A binder for this site on a YCII-related domain-containing protein has to cope with several kinds of chemistry at once. The surface is mostly helical, and it places greasy leucine and methionine side chains close to positively charged arginines and negatively charged aspartates. Covering it displaces water from oily and charged groups alike, and the binder must make that exchange worthwhile. Here the binder is a nanobody, examined through a ranked series of variants. All structures and effects on binding described below are predicted by a model, and none is an experimental measurement.

Target sequence: MKFYLCKYIPPRADFLASMTGDEREWMRQHGAFLDELLDRGLIVAHGPVMDPGGGYGLSLYRIADDQDIQAITSQDPIVRNGAGHYEHHPMLHLSVHG

Starting nanobody: EVQLLESGGGEVQPGGSLRLSCAASGFELSIYFMSWYRQAPGKQREWVSEILLLDIAFYAESVKGRFTISRDNAKNTLYLQMSSLRAEDTAVYYCAKPKRPYGFGNIVHWGQGTLVTVKP

Predicted structure:
Amino acid sequence: MKFYLCKYIPPRADFLASMTGDEREWMRQHGAFLDELLDRGLIVAHGPVMDPGGGYGLSLYRIADDQDIQAITSQDPIVRNGAGHYEHHPMLHLSVHG
Amino acid sequence: EVQLLESGGGEVQPGGSLRLSCAASGFELSIYFMSWYRQAPGKQREWVSEILLLDIAFYAESVKGRFTISRDNAKNTLYLQMSSLRAEDTAVYYCAKPKRPYGFGNIVHWGQGTLVTVKP
Repeated sequence: MKFYLCKYIPPRADFLASMTGDEREWMRQHGAFLDELLDRGLIVAHGPVMDPGGGYGLSLYRIADDQDIQAITSQDPIVRNGAGHYEHHPMLHLSVHG
Repeated sequence: EVQLLESGGGEVQPGGSLRLSCAASGFELSIYFMSWYRQAPGKQREWVSEILLLDIAFYAESVKGRFTISRDNAKNTLYLQMSSLRAEDTAVYYCAKPKRPYGFGNIVHWGQGTLVTVKP
């Protein structure tokens, strides 16, 4: 197993305050995408993070050694539609409750 | 149990105004990104407006400048103030709750809807 801290970075600092109708729909699809991965066990947690830079989406991955993290996150509908990007940070280990 | 109860629909002349309410129970409305949707006869349900934390609000292009979403967290109630109403605004209006607090995602609870009719 390998682990990643992934950050979805919105396309601009005021994204939540300035989304178009299309961008809002892509955000809904983004949330559904992460919920699907959570239900399948590829993500052990996800949630939005507030910061001075306008915030980002956090997701913590636990995937098989032969899986490609960038191949997974590139399927996120919001990235496929050109809104924002992912950072992928390899983690040495991920301890979870329970 | 989660319940959403819309009210305030009715008949109105073009250019008129209505205020829709959605009384929520079974959850704390203040921590969810709540939405209004609408469905005109023979059409698919479409997103109208959404309110986030700190009352940051978003609107479909077709309603910008005419509709205002708001909420009263003490009353656990969502509102949609509609003004300058047009015939194309005729629809059943629904309030909607997503699956998770503080997040976007699929809608998992819908109200029963309230009908808004804008007369010619």

Residues are numbered sequentially along each chain, not by an antibody scheme. At the start, the nanobody's framework residue Trp47 rests against target Arg24, which also forms a salt bridge with Glu50 of the second binding loop, CDR2. In that loop, Ile56 touches target Ala17, and Phe58 lies against target Leu16, Ala17 and Met19. From CDR3, Arg100 pairs with target Asp35, Phe104 covers target Leu16, Met19 and Met27, and Asn106 hydrogen-bonds to target Arg28. Every round makes substitutions in the best nanobody so far, called the baseline, and is judged against it.

Round 1 changes leucine 53 to phenylalanine and isoleucine 56 to leucine, and the pair is predicted to strengthen binding. Leu53 has no lasting contact with the target, whereas Phe53 reaches target Leu16. Position 56 touches target Ala17 with either side chain. The added hydrophobic contact is a plausible reason for the gain, but this round cannot separate the two substitutions. Both enter the baseline.

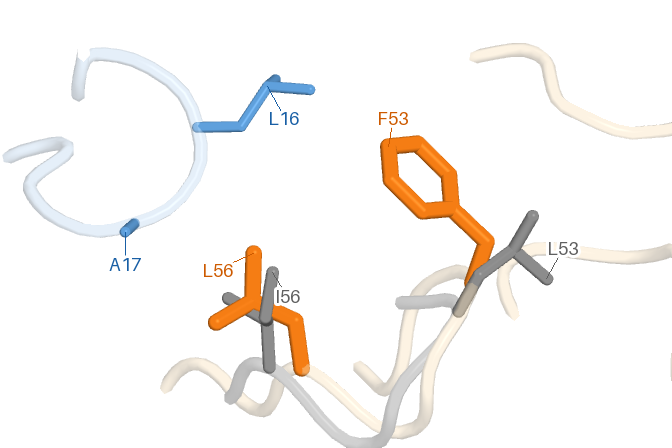
Leucine 53 to phenylalanine and isoleucine 56 to leucine, with old side chains in gray, new ones in orange, and target Leu16 and Ala17 in blue. The close-ups each come from a single predicted structure, whose polar contacts are dashed; a bond that most other predictions lack is treated as absent in the text.

Round 2 takes phenylalanine 104 to valine, leaving predicted binding about the same. The ring lies against target Leu16, Met19 and Met27, while the smaller valine keeps Met27 and meets target Arg24 and Arg28. Arginine has a hydrocarbon stem that can support nonpolar packing, so the new contacts may offset those lost. The baseline keeps Phe104.

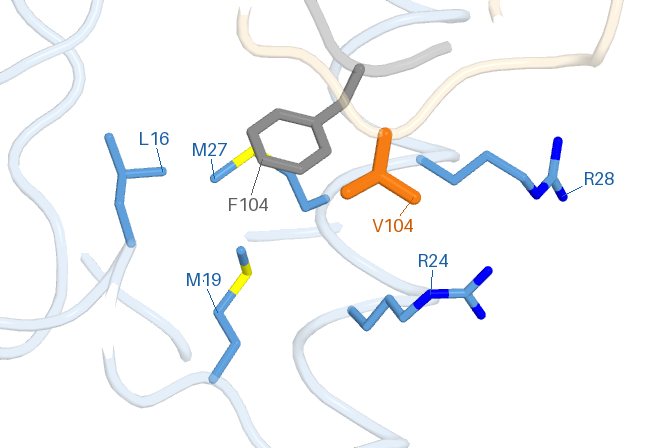
Phenylalanine 104 to valine, with target Leu16, Met19, Arg24, Met27 and Arg28.

Round 3 combines tyrosine 102 to phenylalanine with glycine 105 to isoleucine, and the variant is far less likely to bind, by the model. In the baseline, Tyr102 grazes target Pro48, and Gly105 brushes target Arg28, Gly31 and Ala32. The variant cannot be placed reliably on the target. A branched side chain may not fit where glycine approaches the helix, though the lost tyrosine hydroxyl could also matter. Neither substitution is kept.

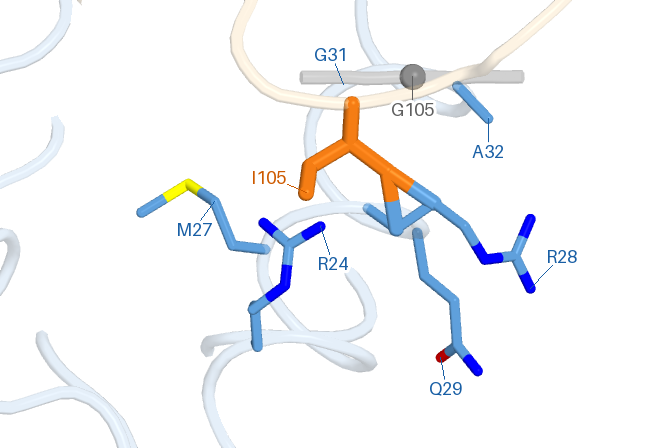
Glycine 105 to isoleucine, with target residues including Arg28, Gly31 and Ala32.

In round 4, changing tyrosine 102 to methionine is predicted to weaken binding. The flexible methionine skims target Pro48 just as the aromatic tyrosine does, so the contacts do not explain the loss. Tyr102 stays.

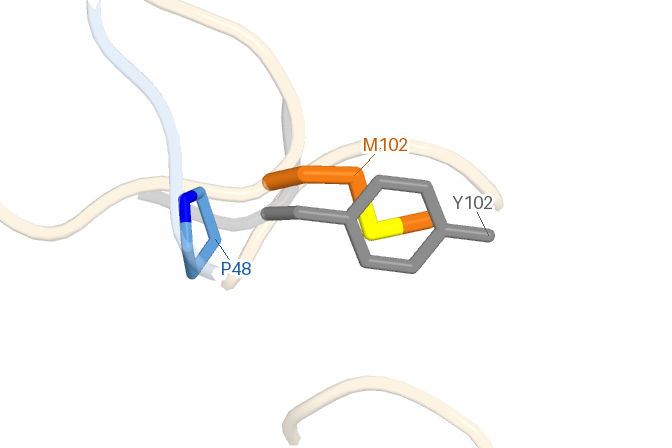
Tyrosine 102 to methionine, beside target Pro48.

Round 5 changes tyrosine 102 to isoleucine, which makes the nanobody less likely to bind, by the model. Isoleucine turns the glancing contact with target Pro48 into real packing, yet that is not enough. Tyrosine may contribute something else, such as support for the shape of CDR3, and it remains in the baseline.

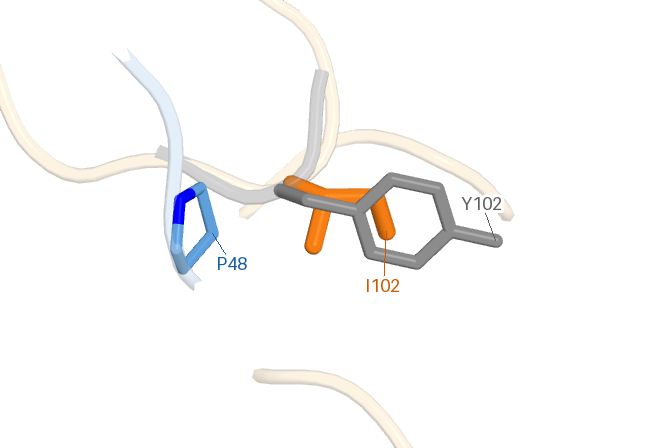
Tyrosine 102 to isoleucine, beside target Pro48.

Round 6, arginine 100 to isoleucine, is predicted to weaken binding greatly. Arg100 both lies against target Asp35 and forms a salt bridge with it. With the short, uncharged isoleucine, the model finds no dependable bound arrangement. The likely cause is the loss of a positive partner for the aspartate, and the substitution is dropped.

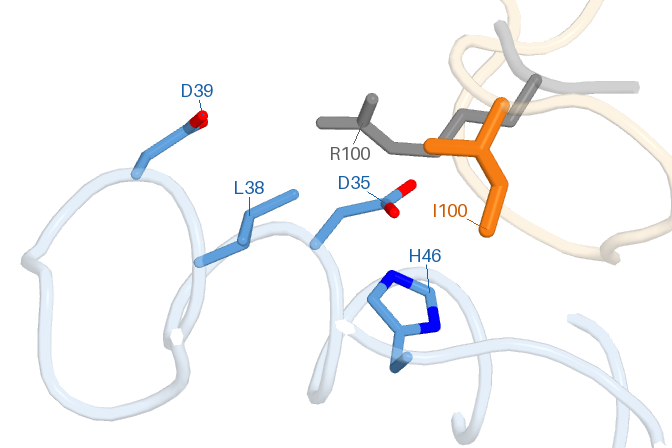
Arginine 100 to isoleucine, with target Asp35, Leu38, Asp39 and His46.

Round 7 pairs phenylalanine 58 to isoleucine with arginine 100 to lysine, and predicted binding is essentially unchanged. Lys100 preserves both the packing and the salt bridge with target Asp35, which suggests that either positive side chain can serve. Phe58 touches target Met19 in this baseline, and Ile58 touches both Met19 and target Arg24. Elsewhere, Trp47, Leu52 and Phe104 gain contacts with target Gly21, Leu16 and Arg24, respectively, while Lys99 loses a salt bridge to target Asp39. Gains and losses may cancel, so neither substitution is shown to be neutral alone. The baseline stands.

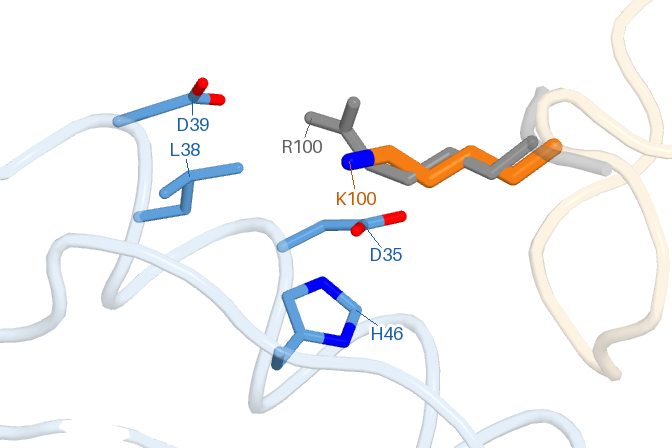
Arginine 100 to lysine, with target Asp35, Leu38, Asp39 and His46.

In round 8, arginine 100 to leucine leaves the nanobody far less likely to bind, by the model. Leucine cannot replace the salt bridge to target Asp35, and no convincing complex emerges. Together with the isoleucine and lysine variants, this points to a need for positive charge that hydrocarbon bulk cannot meet. Arg100 is retained.

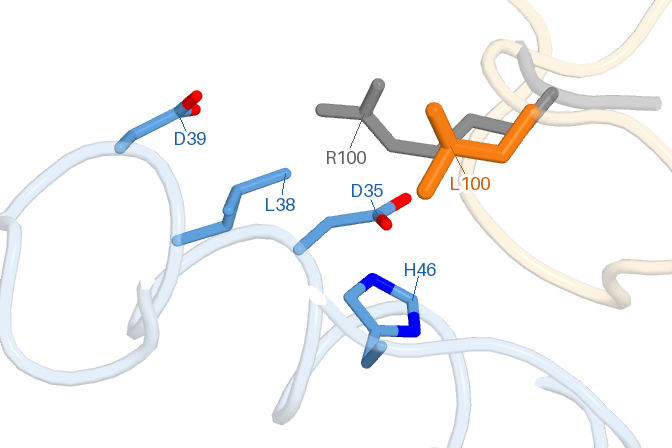
Arginine 100 to leucine, with target Asp35, Leu38, Asp39 and His46.

Round 9 changes lysine 99 to aspartate and is predicted to weaken binding sharply. Lys99 forms a salt bridge with target Asp39, whereas the variant has no well-defined position on the target. Reversing the charge would put a carboxylate near target Asp35 and Asp39, so repulsion is a reasonable inference. The baseline keeps its lysine.

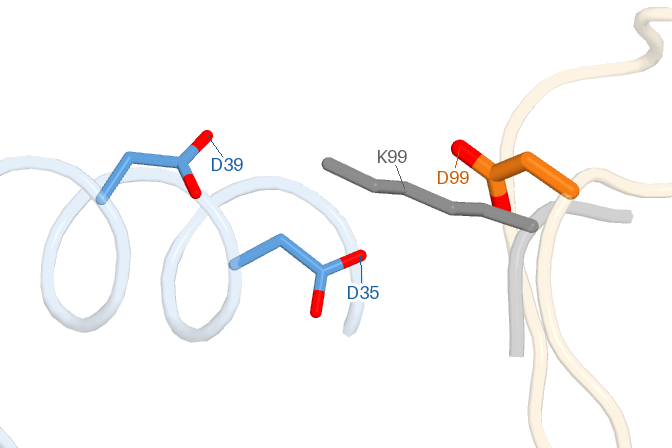
Lysine 99 to aspartate, with target Asp35 and Asp39.

Round 10 makes two substitutions, tyrosine 102 to leucine and asparagine 106 to glutamine, and by the model the result is far less likely to bind. The original residues supply a light touch on target Pro48 and a hydrogen bond to target Arg28, but the variant's placement is too uncertain to assign contacts. Glutamine's extra carbon could misplace the amide, and other replacements of Tyr102 are unfavorable on their own. Either or both could be responsible, and neither is carried forward.

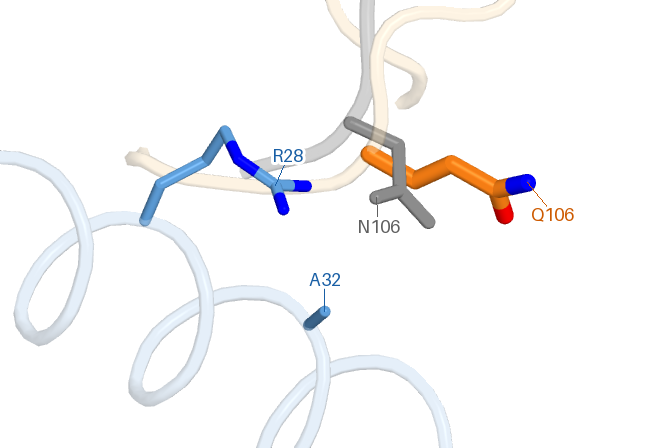
Asparagine 106 to glutamine, with target Arg28 and Ala32.

In round 11, phenylalanine 58 to tyrosine is predicted to strengthen binding. The ring still rests on target Met19, and the residue now also hydrogen-bonds to the backbone of target Leu16, Ser18 and Met19. Here a target helix gives way to a loop, and such helix ends often leave backbone groups without internal partners. The added hydroxyl appears to satisfy them at no cost in packing. Tyr58 joins the baseline.

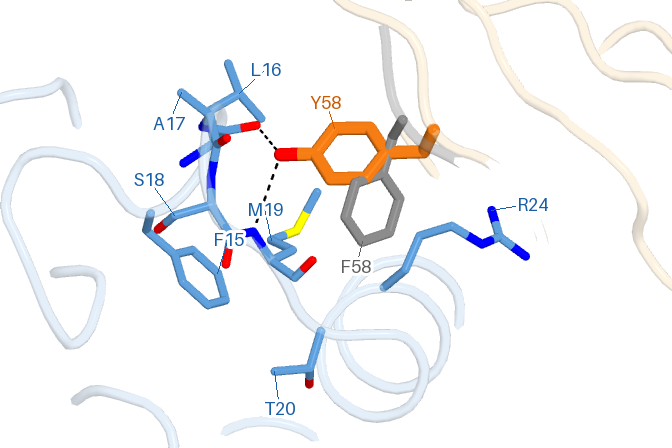
Phenylalanine 58 to tyrosine, with the target stretch from Phe15 to Thr20 and target Arg24.

Round 12 takes asparagine 106 to leucine, a substitution predicted to weaken binding. Leucine is similar in shape but has no amide, so it loses the hydrogen bond to target Arg28 and makes no persistent contact in its place. Tyr58 also loses its bonds to the backbone of target Ser18 and Met19, suggesting that Asn106 helps seat the wider interface. The asparagine stays.

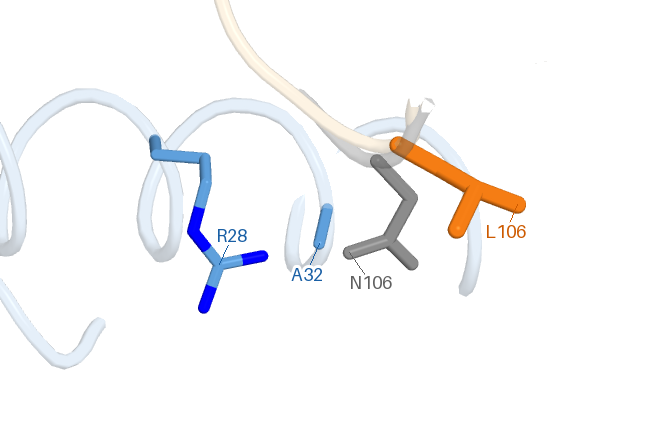
Asparagine 106 to leucine, with target Arg28 and Ala32.

With phenylalanine 104 to arginine in round 13, the nanobody is far less likely to bind, by the model. Phe104 covers target Leu16, Met19 and Met27, while the arginine variant settles into no reliable complex. A charge is probably costly to bury on this oily patch, especially with target Arg24 and Arg28 nearby to repel it. The substitution is set aside.

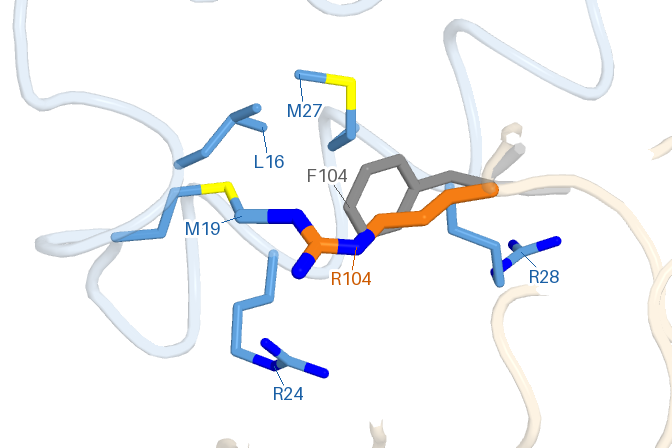
Phenylalanine 104 to arginine, with target Leu16, Met19, Arg24, Met27 and Arg28.

Round 14, glutamate 50 to tyrosine, is predicted to weaken binding greatly. The salt bridge with target Arg24 gives way to a marginal contact. Tyr58 gains packing against target Leu16, but loses its packing on target Met19 and its bonds to the backbone of target Ser18 and Met19. The bulky, neutral ring seems both to remove a charge pair and to disturb a useful neighbor. Glu50 is kept.

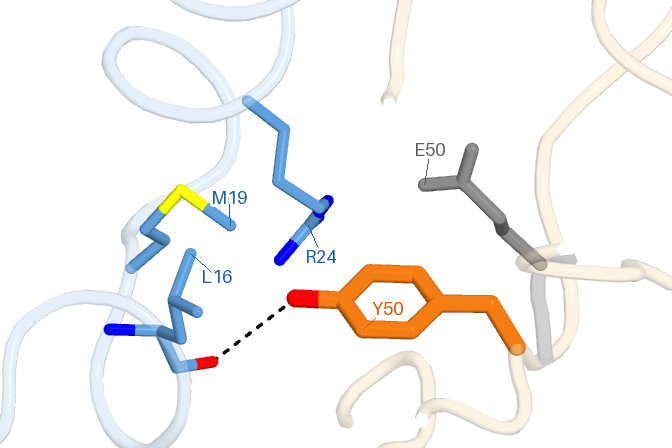
Glutamate 50 to tyrosine, with target Leu16, Met19 and Arg24.

Round 15 changes phenylalanine 104 to glutamine, and the model rates this variant less likely to bind. Glutamine holds on to target Met27 but gives up target Leu16 and Met19, and a new contact between Lys99 and target Asp35 does not compensate. Since valine also gives up those contacts without a clear penalty, polarity is a likelier explanation than reduced size. Phe104 remains.

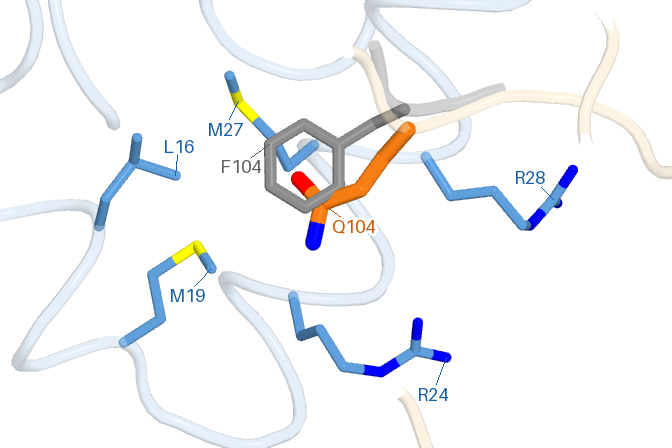
Phenylalanine 104 to glutamine, with target Leu16, Met19, Arg24, Met27 and Arg28.

In round 16, leucine 56 to isoleucine is predicted to strengthen binding greatly. Both isomers sit against target Ala17, and the only other difference is that Lys99 loses its salt bridge to target Asp39, so the contacts do not account for the gain. Isoleucine branches closer to the backbone and might fit more snugly or steady the loop. This restores the starting residue, hinting that the gain in round 1 comes from Phe53, although that substitution is not tested alone. Ile56 enters the baseline.

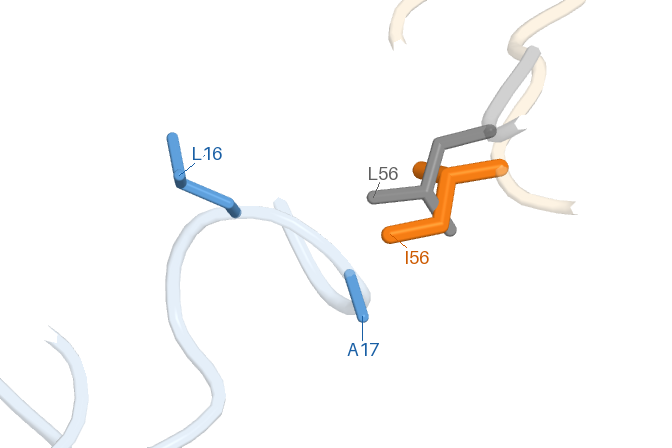
Leucine 56 to isoleucine, with target Leu16 and Ala17.

Round 17 changes tyrosine 102 to phenylalanine, which is predicted to weaken binding. Either ring only grazes target Pro48, and Lys99 even regains its salt bridge to target Asp39. The hydroxyl thus seems to matter for a reason the contacts do not reveal. The loss is milder than in round 3, which suggests that Ile105 adds to the damage there, though the baselines differ. Tyr102 is retained.

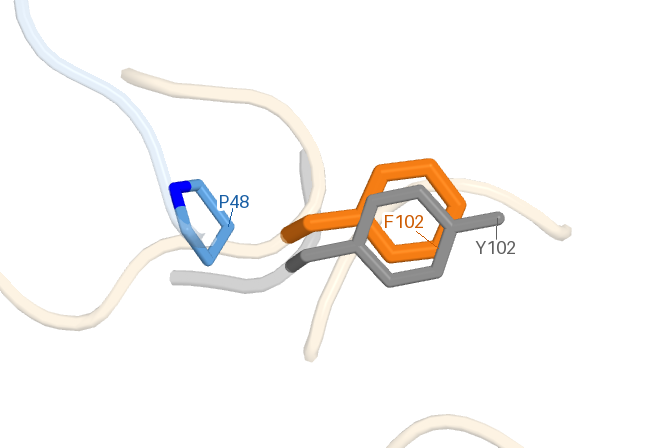
Tyrosine 102 to phenylalanine, beside target Pro48.

The best design of the series is the baseline from round 16, which is far more likely to bind than the start, by the model. It differs from the start by leucine 53 to phenylalanine and phenylalanine 58 to tyrosine.

Its sequence is: EVQLLESGGGEVQPGGSLRLSCAASGFELSIYFMSWYRQAPGKQREWVSEILFLDIAYYAESVKGRFTISRDNAKNTLYLQMSSLRAEDTAVYYCAKPKRPYGFGNIVHWGQGTLVTVKP

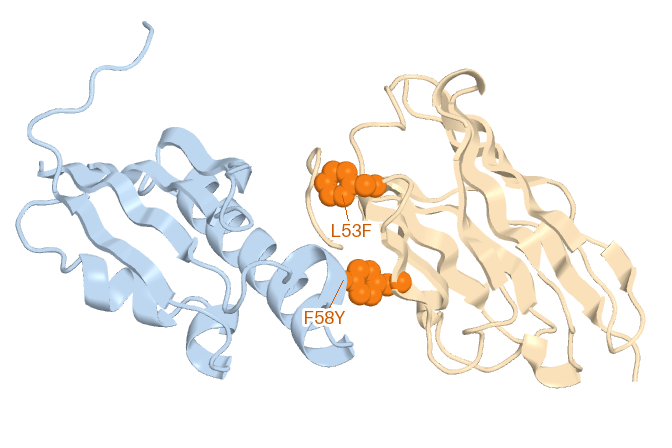
The whole final complex, with the target in pale blue, the nanobody in pale orange, and the changed side chains Phe53 and Tyr58 as orange spheres.

In this confidently predicted interface, Tyr58 hydrogen-bonds to the target backbone from Leu16 through Met19 and lies against target Met19 and Arg24. Trp47, Leu52 and Ile56 meet target Arg24, Leu16 and Ala17, respectively. Arg100 and Phe104 keep their starting partners, and Asn106 bonds to both the side chain and the backbone of target Arg28. Glu50 and Phe53 are not among the steady contacts in this structure.

For this target, the predictions favor a binder that covers the hydrophobic patch and matches the polar groups around it. Position 104 should be nonpolar, with phenylalanine and valine about equal. Position 58 does best with tyrosine, which combines packing with hydrogen bonds to the target backbone, and position 56 prefers isoleucine to leucine. Position 100 calls for a positive side chain facing target Asp35, and position 106 for asparagine facing target Arg28. The predictions also favor keeping Glu50 and Tyr102 and, on the weaker evidence of paired substitutions, Phe53 and Gly105. They argue against polar or charged residues at 104, purely hydrocarbon side chains at 100 or 106, a bulky neutral ring at 50, and a negative charge at 99, even though the Lys99 salt bridge itself appears dispensable.